# Fitting an antibody Fv to an MqsA family antitoxin

This site asks a binder to handle several kinds of chemistry at once: cysteine-rich loops, strands that mix acidic and hydrophobic side chains with backbone groups available for hydrogen bonding, and a helix bearing both charges. The target is a bacterial type II toxin-antitoxin system antitoxin of the MqsA family, possibly just one domain of it.

Target sequence: MTCGICGETTTDGHVTVTLERGRTVAVFRGVPAQVCPQCGEEWVDGEDAKRLDAALAKLVEAGVQVDVRDYAAAA

Starting Fv: VH: EVQLVESGGGLVKPGGSLKLSCAASGFTFSDSAMSWVRQSPEKRLEWVATITSKKGLTYYPDSVKGRFTISRDNAKNTLYLQMSSLRSDDTAIYYCTRLFTQLRYYEYWGQGTILTVSS VL: DIVVTQSPKFMSTSAGDRVSITCKARQDIEDDLNWYQQKPGQSPKLLIYRASNRHTGVPDRFTGSGSGTDFTLTISSVQSEDVADYFCQQLYAPPATFGAGTKLELK

Predicted starting complex, target first:
Amino acid sequence: MTCGICGETTTDGHVTVTLERGRTVAVFRGVPAQVCPQCGEEWVDGEDAKRLDAALAKLVEAGVQVDVRDYAAAA
Amino acid sequence: EVQLVESGGGLVKPGGSLKLSCAASGFTFSDSAMSWVRQSPEKRLEWVATITSKKGLTYYPDSVKGRFTISRDNAKNTLYLQMSSLRSDDTAIYYCTRLFTQLRYYEYWGQGTILTVSS
Amino acid sequence: DIVVTQSPKFMSTSAGDRVSITCKARQDIEDDLNWYQQKPGQSPKLLIYRASNRHTGVPDRFTGSGSGTDFTLTISSVQSEDVADYFCQQLYAPPATFGAGTKLELK
């Protein structure tokens, strides 16, 4: 994959993603990502982005203030 | 609440210099890649600078490379854009934005500060 | 640079109508296309990311679709608060580039 900032080829990795919406903070560990070896920025693909956004929306609706979990991708 | 507040815009003559500031609050500024995006009087949006959260590396399009310098002060939660050799086509509203690299979009936008370059 | 081209440039419609705005990339950008809304006097606001994902708080009448080179933003029933400029934007490869915009007005 090409890094959207610097144009270098990315490598496979796993990252922690922190999302905030209103008063809710959700931390997802172990999210698959493309990591830029040049600038260090991290890029999550669209399917994982959809899952993270859906999980955040449920936490917001439930009134959760802080949640930390391991990311679970579809099998 | 997330806020991005730009300042330092004004009227300058061609060839002049100006420094913009952006005060950030409500998110972890030091963990965020930050960008400047400008909007011309014709409403066209153009990316003009990015500074990474990791390593503090800076990137620019050819239209401003060598004339603009993005920088940050993480202790003050402040983003800067130093502009020199200004041209009339640099006239625009300058927005401070957070580039959420993990999800690949410009997440937070300030209200903008206006730069006018006119003789 | 990856040019993205929006059409139409202007759209005048009635409340309740279904409208579509298209964005075409010069090359395959997978799903790396975002849509922003800019209401009069305001800064841009993210609507859709990665072609089809509604950002938080975006009404479900906004739908993004497409992949590769051809992308569409659809508003299924236009409301008065949807009067705005709309921009597509790619982040597949630097530099990030935006479409020229589509102005949506009500009759």
């Amino acid at each position: 994959m090409t890094c959207g900032i610097c144009g270098e080829t990315t490598t496979d990795g796993h990252v922690t993603v922190t999302l905030e919406r209103g008063r809710t903070v959700a931390v997802f560990r172990g999210v698959p990502a493309q990591v830029c070896p040049q600038c260090g920025e991290e890029w999550v693909d669209g399917e994982d982005a959809k899952r993270l956004d859906a999980a955040l929306a449920k936490l917001v609706e439930a009134g959760v203030q802080v949640d930390v979990r391991d990311y679970a991708a579809a099998a | 609440e997330v806020q991005l507040v730009e300042s330092g815009g004004g009227l300058v003559k061609p060839g002049g210099s100006l420094k913009l500031s952006c005060a950030a609050s409500g998110f972890t500024f030091s963990d965020s890649a930050m960008s400047w995006v400008r909007q011309s009087p014709e409403k066209r949006l153009e990316w003009v600078a990015t500074i990474t959260s990791k390593k503090g590396l800076t990137y620019y399009p050819d239209s401003v490379k060598g004339r603009f310098t993005i920088s940050r002060d993480n202790a003050k939660n402040t983003l800067y854009l130093q502009m020199s050799s200004l041209r009339s086509d640099d006239t625009a509203i300058y927005y401070c934005t957070r580039l959420f690299t993990q999800l690949r979009y410009y997440e937070y936008w300030g209200q903008g500060t206006i730069l006018t370059v006119s003789s | 640079d990856i040019v993205v081209t929006q059409s139409p440039k202007f759209m005048s419609t009635s409340a309740g109508d279904r409208v579509s705005i298209t964005c075409k990339a010069r090359q395959d950008i997978e799903d790396d296309l975002n849509w922003y809304q800019q209401k009069p006097g305001q800064s841009p606001k993210l609507l859709i990311y990665r072609a089809s994902n509604r950002h938080t708080g975006v009404p479900d009448r906004f739908t993004g679709s497409g992949s590769g080179t051809d992308f569409t933003l659809t508003i299924s029933s236009v409301q008065s608060e949807d009067v705005a400029d709309y921009f597509c934007q790619q982040l597949y490869a630097p530099p990030a580039t935006f479409g020229a915009g589509t102005k949506l007005e009500l009759k």

Heavy- and light-chain residues carry the prefixes H: and L:, and unprefixed residues belong to the target. Numbering runs sequentially along each chain rather than following an antibody scheme. All structures and effects here come from computation, not experiment. Each mutant is built from, and compared with, the best design so far, called the incumbent.

## Around Trp43, Leu19 and Asp53

For this binder, H:A33L/H:R104Y is predicted to be binding-neutral. In CDR-H1, H:Ala33 only grazes Glu41, whereas leucine rests against both Glu41 and Ile5. In CDR-H3, H:Tyr104 keeps the arginine's contact with Trp43 and adds Met1. However, H:Thr50 and H:Thr52 lose Ile5, and H:Thr52 also loses Cys39, so the added bulk may simply trade one set of contacts for another.

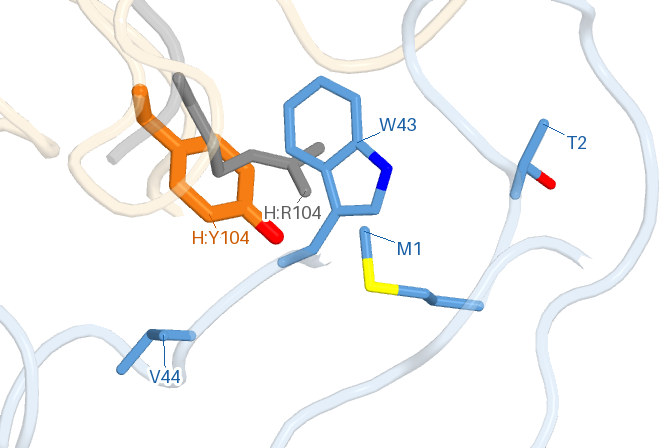
H:R104Y near Met1 and Trp43, with the old side chain gray, the new one orange and target residues blue. Throughout, dashed lines are the polar contacts of just the one model drawn; some don't hold up in repeat predictions, and the text doesn't count them.

When you put H:F100K/L:R54G into the binder, predicted affinity holds. H:Phe100 in CDR-H3 lies against Leu19, while lysine just brushes Thr18 and Leu19. Glycine removes the faint contact between L:Arg54 of CDR-L2 and Asp53. Neither original contact seems essential, and the starting design stays.

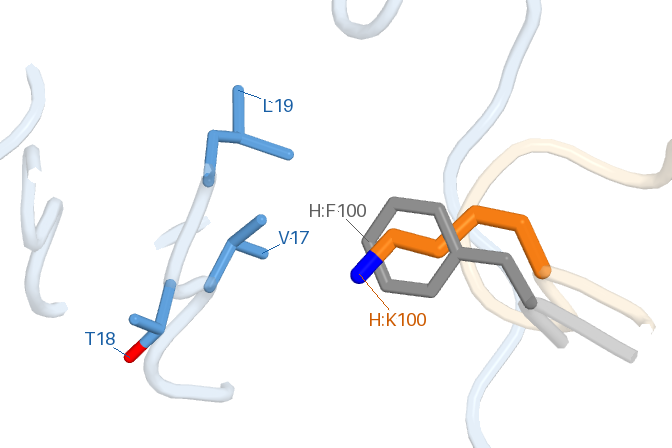
H:F100K beside Val17, Thr18 and Leu19.

Predicted binding, given L:Y49H/L:Y92M, rises, and this mutant becomes the incumbent. The framework residue L:Tyr49 hydrogen-bonds to the Ala49 backbone, whereas histidine only skims Asp53. In CDR-L3, methionine stays as marginal to Thr2 and Gly4 as tyrosine is. A hydrogen bond appears between L:His55 and Arg21, but the mutated residues' own contacts don't explain the gain.

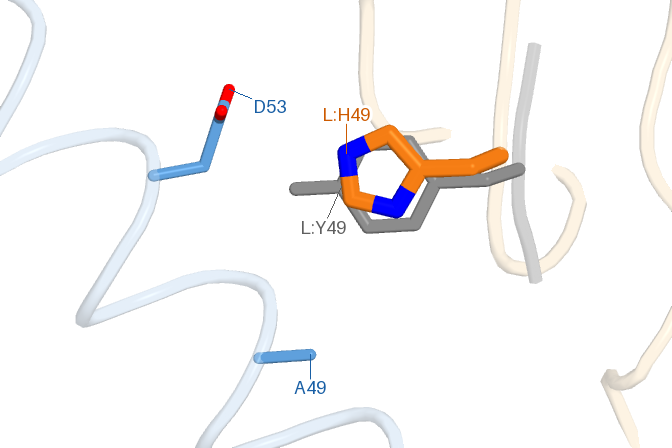
L:Y49H with Ala49 and Asp53.

## The Glu41 strand and the cysteine loops

The H:Q102K/H:R104E mutant is modelled as a weaker binder than the incumbent. H:Gln102 in CDR-H3 hydrogen-bonds to Glu42 and the Thr16 backbone, and pairs its own backbone with those of Glu42 and Val44. Lysine forms a salt bridge to Glu42 but keeps only the Val44 part of that backbone network. H:Glu104 still touches Trp43, though it brings negative charge to an acidic region, and L:His55 loses its bond to Arg21. The salt bridge apparently cannot cover these costs.

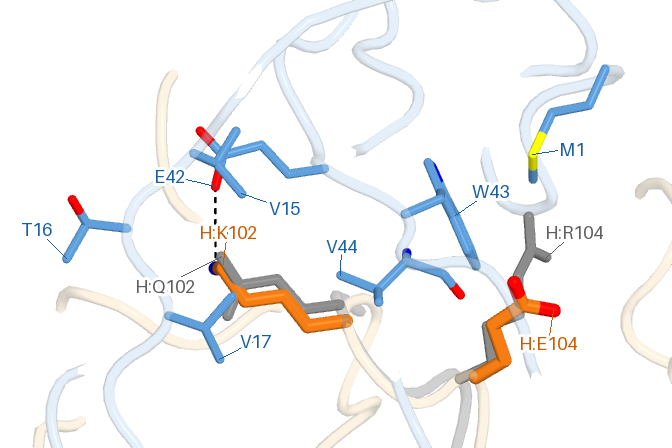
H:Q102K/H:R104E among Thr16, Val17, Glu42, Trp43 and Val44.

Computed affinity after H:L99F/L:M92R stands level with that of the incumbent, which stays. Phenylalanine keeps the contact of H:Leu99 in CDR-H3 with Ile5 and extends to Trp43. L:Arg92 remains on the fringe of Thr2 and Gly4, and L:Arg50 slips off Asp45. The extra aromatic contact brings no net benefit in this pairing.

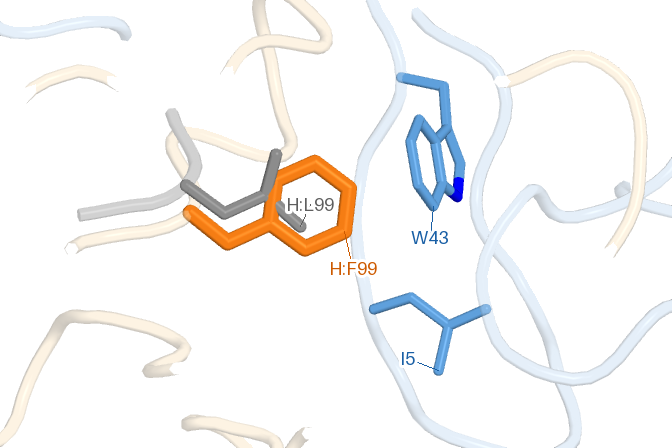
H:L99F with Ile5 and Trp43.

All told, H:K54S/H:L99Y is predicted to bind the target more weakly. In the incumbent, H:Lys54 of CDR-H2 sits against Gly40 and makes a backbone hydrogen bond to Glu41; serine bonds to the Cys39 backbone instead. H:Tyr99 touches Ile5, just as leucine does. The cost could come from removing a positive charge near the glutamates or from placing a hydroxyl in hydrophobic surroundings.

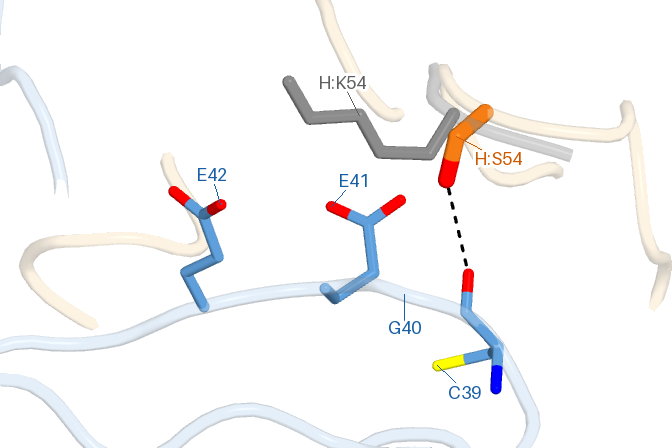
H:K54S alongside Cys39, Gly40, Glu41 and Glu42.

H:T28A/H:L57A is expected to be binding-neutral, so it is set aside. Position H:28 in CDR-H1 has no persistent target contact either way. Shortening H:Leu57 in CDR-H2 gives up its packing against Cys39, while H:Lys54 picks up a salt bridge to Glu42. The leucine contact is probably either minor or compensated.

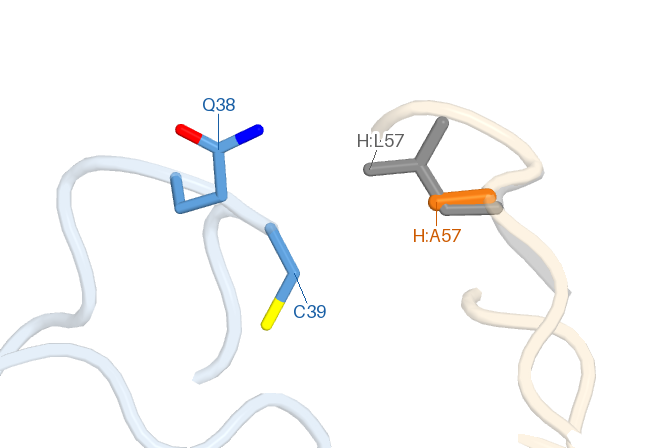
H:L57A near Gln38 and Cys39.

Put in H:T101I/L:N53Q, and predicted affinity falls. H:Thr101 in CDR-H3 nestles against Glu41 and Trp43 and hydrogen-bonds to Glu41. Isoleucine retains the packing and reaches Ile5, but lacks the hydroxyl, and H:Leu99 loses Ile5. In CDR-L2, glutamine meets Lys50 much as asparagine does, while the L:His55 bond to Arg21 disappears. Depriving the Glu41 carboxylate of a polar partner is a plausible cause, though the pair doesn't isolate it.

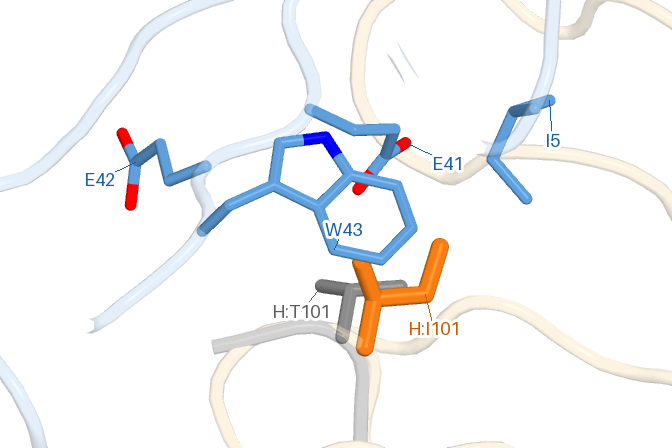
H:T101I among Ile5, Glu41, Glu42 and Trp43.

## The helix and the surfaces beside it

Modelled binding rises with L:R50Y/L:H55F, making this the new incumbent. Both mutations are in CDR-L2. Tyrosine preserves the arginine's hydrogen bond to the Val44 backbone and its contacts with Asp45 and Gly46, then adds Ala49. A flat ring plausibly suits the small side chains on this face of the helix. L:Phe55 gives up the histidine's hydrogen bond to Arg21 but still lies against it, as aromatic rings often do with arginine. Either mutation could contribute.

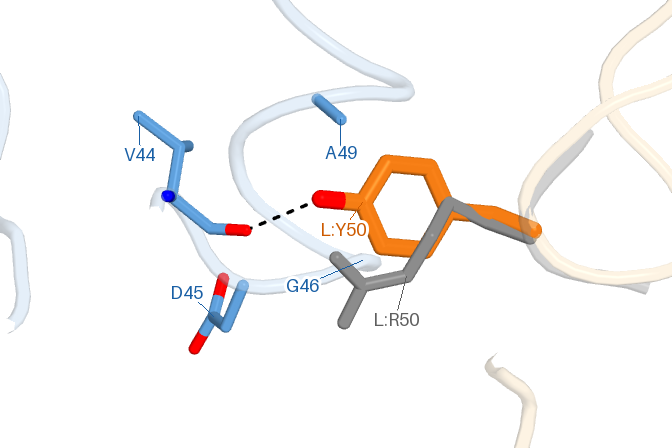
L:R50Y with Val44, Asp45, Gly46 and Ala49.

Built from that incumbent, H:F100S/H:Q102N is the weaker binder in the predictions. Serine abandons Leu19. Asparagine keeps the backbone pairing with Glu42 and Val44 but, being shorter than glutamine, misses the Thr16 backbone. L:His49 also loses a hydrogen bond that it makes to Asp53 in the incumbent. Since lysine at H:100 is tolerated in an earlier pair, the shortening at H:102 is the likelier cause.

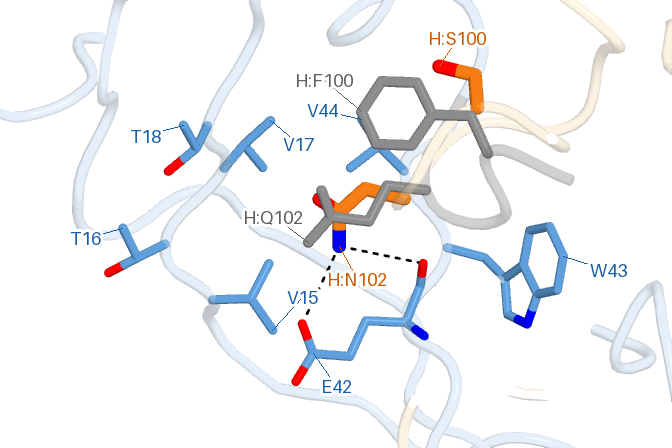
H:F100S/H:Q102N near Thr16, Val17, Thr18, Glu42 and Val44.

Predicted affinity after H:Y59A/L:S52Y is on a par with the incumbent's, and nothing is carried forward. H:Tyr59 in CDR-H2 covers Ile5, Cys6 and Cys39, whereas alanine scarcely reaches Ile5. In CDR-L2, tyrosine forfeits the hydrogen bond from L:Ser52 to Lys50. New contacts of H:Lys54 with Glu42 and H:Leu57 with Gln38 may offset these losses, although H:Lys55 also loses its bond to the Gln38 backbone.

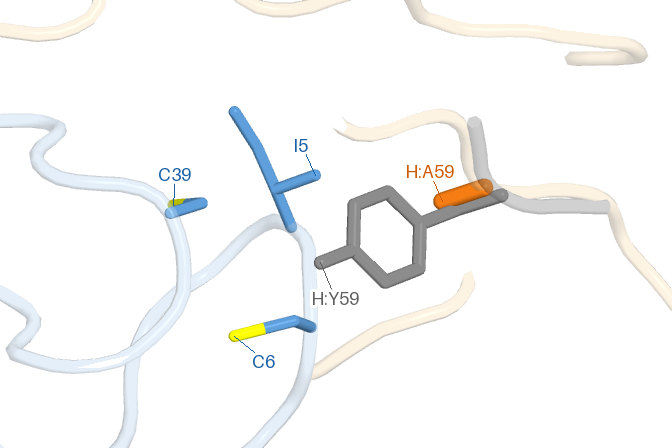
H:Y59A facing Ile5, Cys6 and Cys39.

Overall, H:F100I/H:R104P is computed to bind more weakly. Isoleucine loses Leu19, which H:Leu103 picks up, and proline still touches Trp43. More telling, the unchanged H:Gln102 loses its hydrogen bond to Thr16 and its backbone pairing with Glu42. Proline restricts backbone geometry, so it may be pulling CDR-H3 out of its fit along the strand.

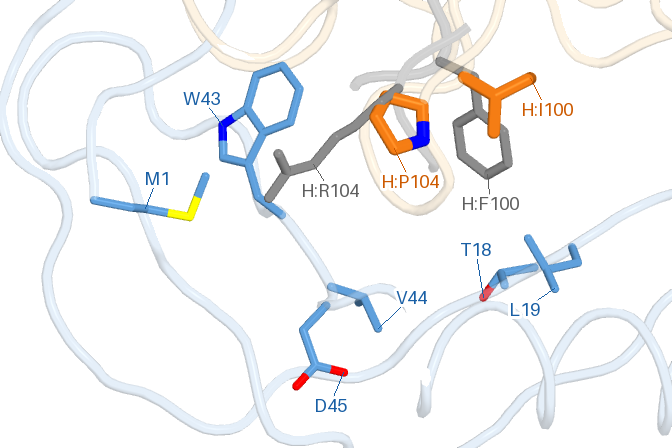
H:F100I/H:R104P with Thr18, Leu19, Trp43 and Val44.

For this binder, H:L99W/L:Y50T is predicted to hinder binding. Tryptophan adds Gly4 and Trp43 to the Ile5 contact, but L:Leu91 loses Trp43, which suggests crowding. Threonine touches only Gly46, giving up the tyrosine's bond to Val44 and its coverage of Asp45 and Ala49. It has a hydroxyl but seems to lack the reach.

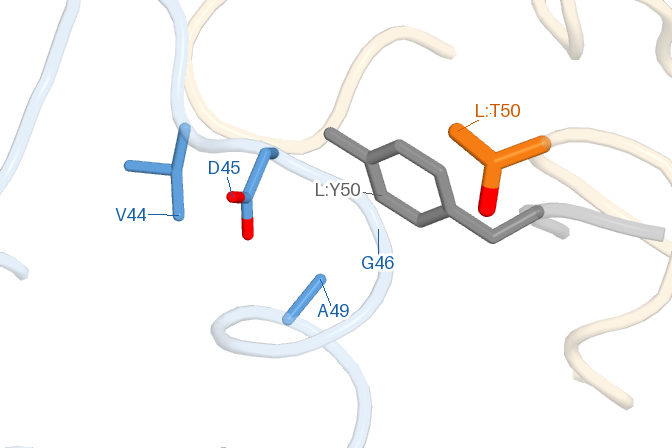
L:Y50T beside Val44, Asp45, Gly46 and Ala49.

With L:S52D/L:A93P in the binder, predicted affinity rises, and this mutant takes over as incumbent. Aspartate turns the serine's hydrogen bond to Lys50 into a salt bridge. In CDR-L3, proline merely swaps a glancing contact with Gly4 for one with Thr2, but its neighbor L:Met92 now settles against Met1, Cys3 and Gly4. H:Tyr59 loses Cys39. Charge pairing and a stiffer loop are both reasonable explanations.

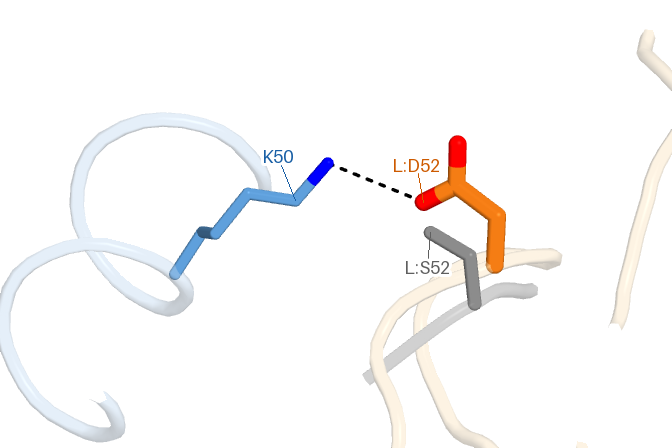
L:S52D opposite Lys50.

Predicted binding, given H:E107A/L:Y50R, drops sharply, and the incumbent stays. Alanine removes the slight contact of H:Glu107 in CDR-H3 with Arg21. The restored L:Arg50 only skirts Val44, Asp45 and Gly46, without the backbone hydrogen bond that both tyrosine and the original arginine make. H:Leu103 shifts from Val44 to Leu19, L:Asn53 loses its bond to Asp53, and a new salt bridge from H:Arg98 to Glu20 does not rescue the mutant. This supports tyrosine at L:50, although losing the glutamate may matter too.

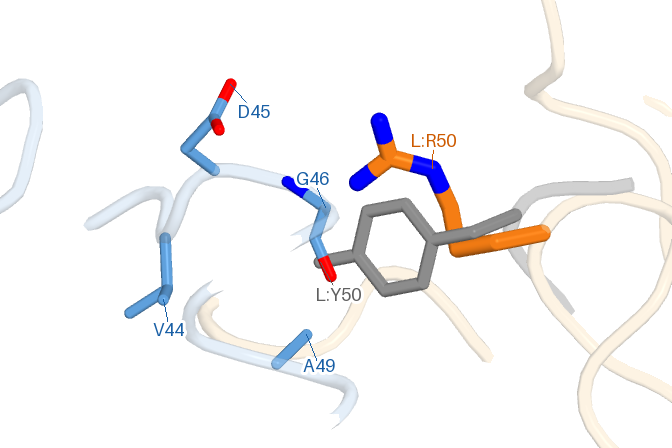
L:Y50R against Val44, Asp45, Gly46 and Ala49.

## What this target wants from a binder

The best design carries L:Y49H/L:R50Y/L:S52D/L:H55F/L:Y92M/L:A93P and an unchanged heavy chain. It is predicted to bind far better than the starting Fv, with a confidently modelled interface.

Its sequence: VH: EVQLVESGGGLVKPGGSLKLSCAASGFTFSDSAMSWVRQSPEKRLEWVATITSKKGLTYYPDSVKGRFTISRDNAKNTLYLQMSSLRSDDTAIYYCTRLFTQLRYYEYWGQGTILTVSS VL: DIVVTQSPKFMSTSAGDRVSITCKARQDIEDDLNWYQQKPGQSPKLLIHYADNRFTGVPDRFTGSGSGTDFTLTISSVQSEDVADYFCQQLMPPPATFGAGTKLELK

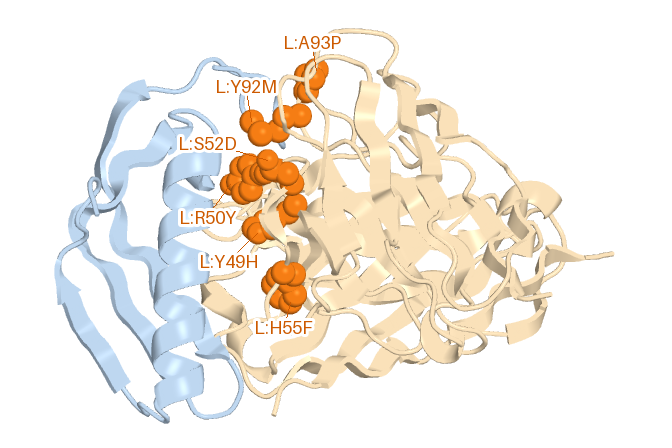
The whole final complex, with the target pale blue, the binder pale orange and side chains that differ from the start as orange spheres.

Every mutation is tested in a pair, so preferences at single positions are inferences. Along the strands, the predictions favor precise polar contacts from CDR-H3: a small hydroxyl-bearing residue at H:101 for Glu41, and glutamine at H:102 to reach Thr16 while its backbone pairs with Glu42 and Val44. Leucine at H:99 is enough for Ile5, and lysine at H:54 is worth keeping near the glutamates.

At the helix, they favor tyrosine at L:50, an acid at L:52 facing Lys50, and histidine at L:49 beside Asp53. An aromatic ring at L:55 suits Arg21, and methionine followed by proline at L:92 and L:93 fits the target's N-terminal loop. H:57 and H:59 appear more forgiving.

The predictions argue against lysine or asparagine at H:102, isoleucine at H:101, proline or glutamate at H:104, and threonine or arginine in place of L:Tyr50. Larger rings at H:99 bring no gain in any pairing tried. Here, an added contact seems worthwhile only if the existing hydrogen bonds to the target's backbone largely survive it.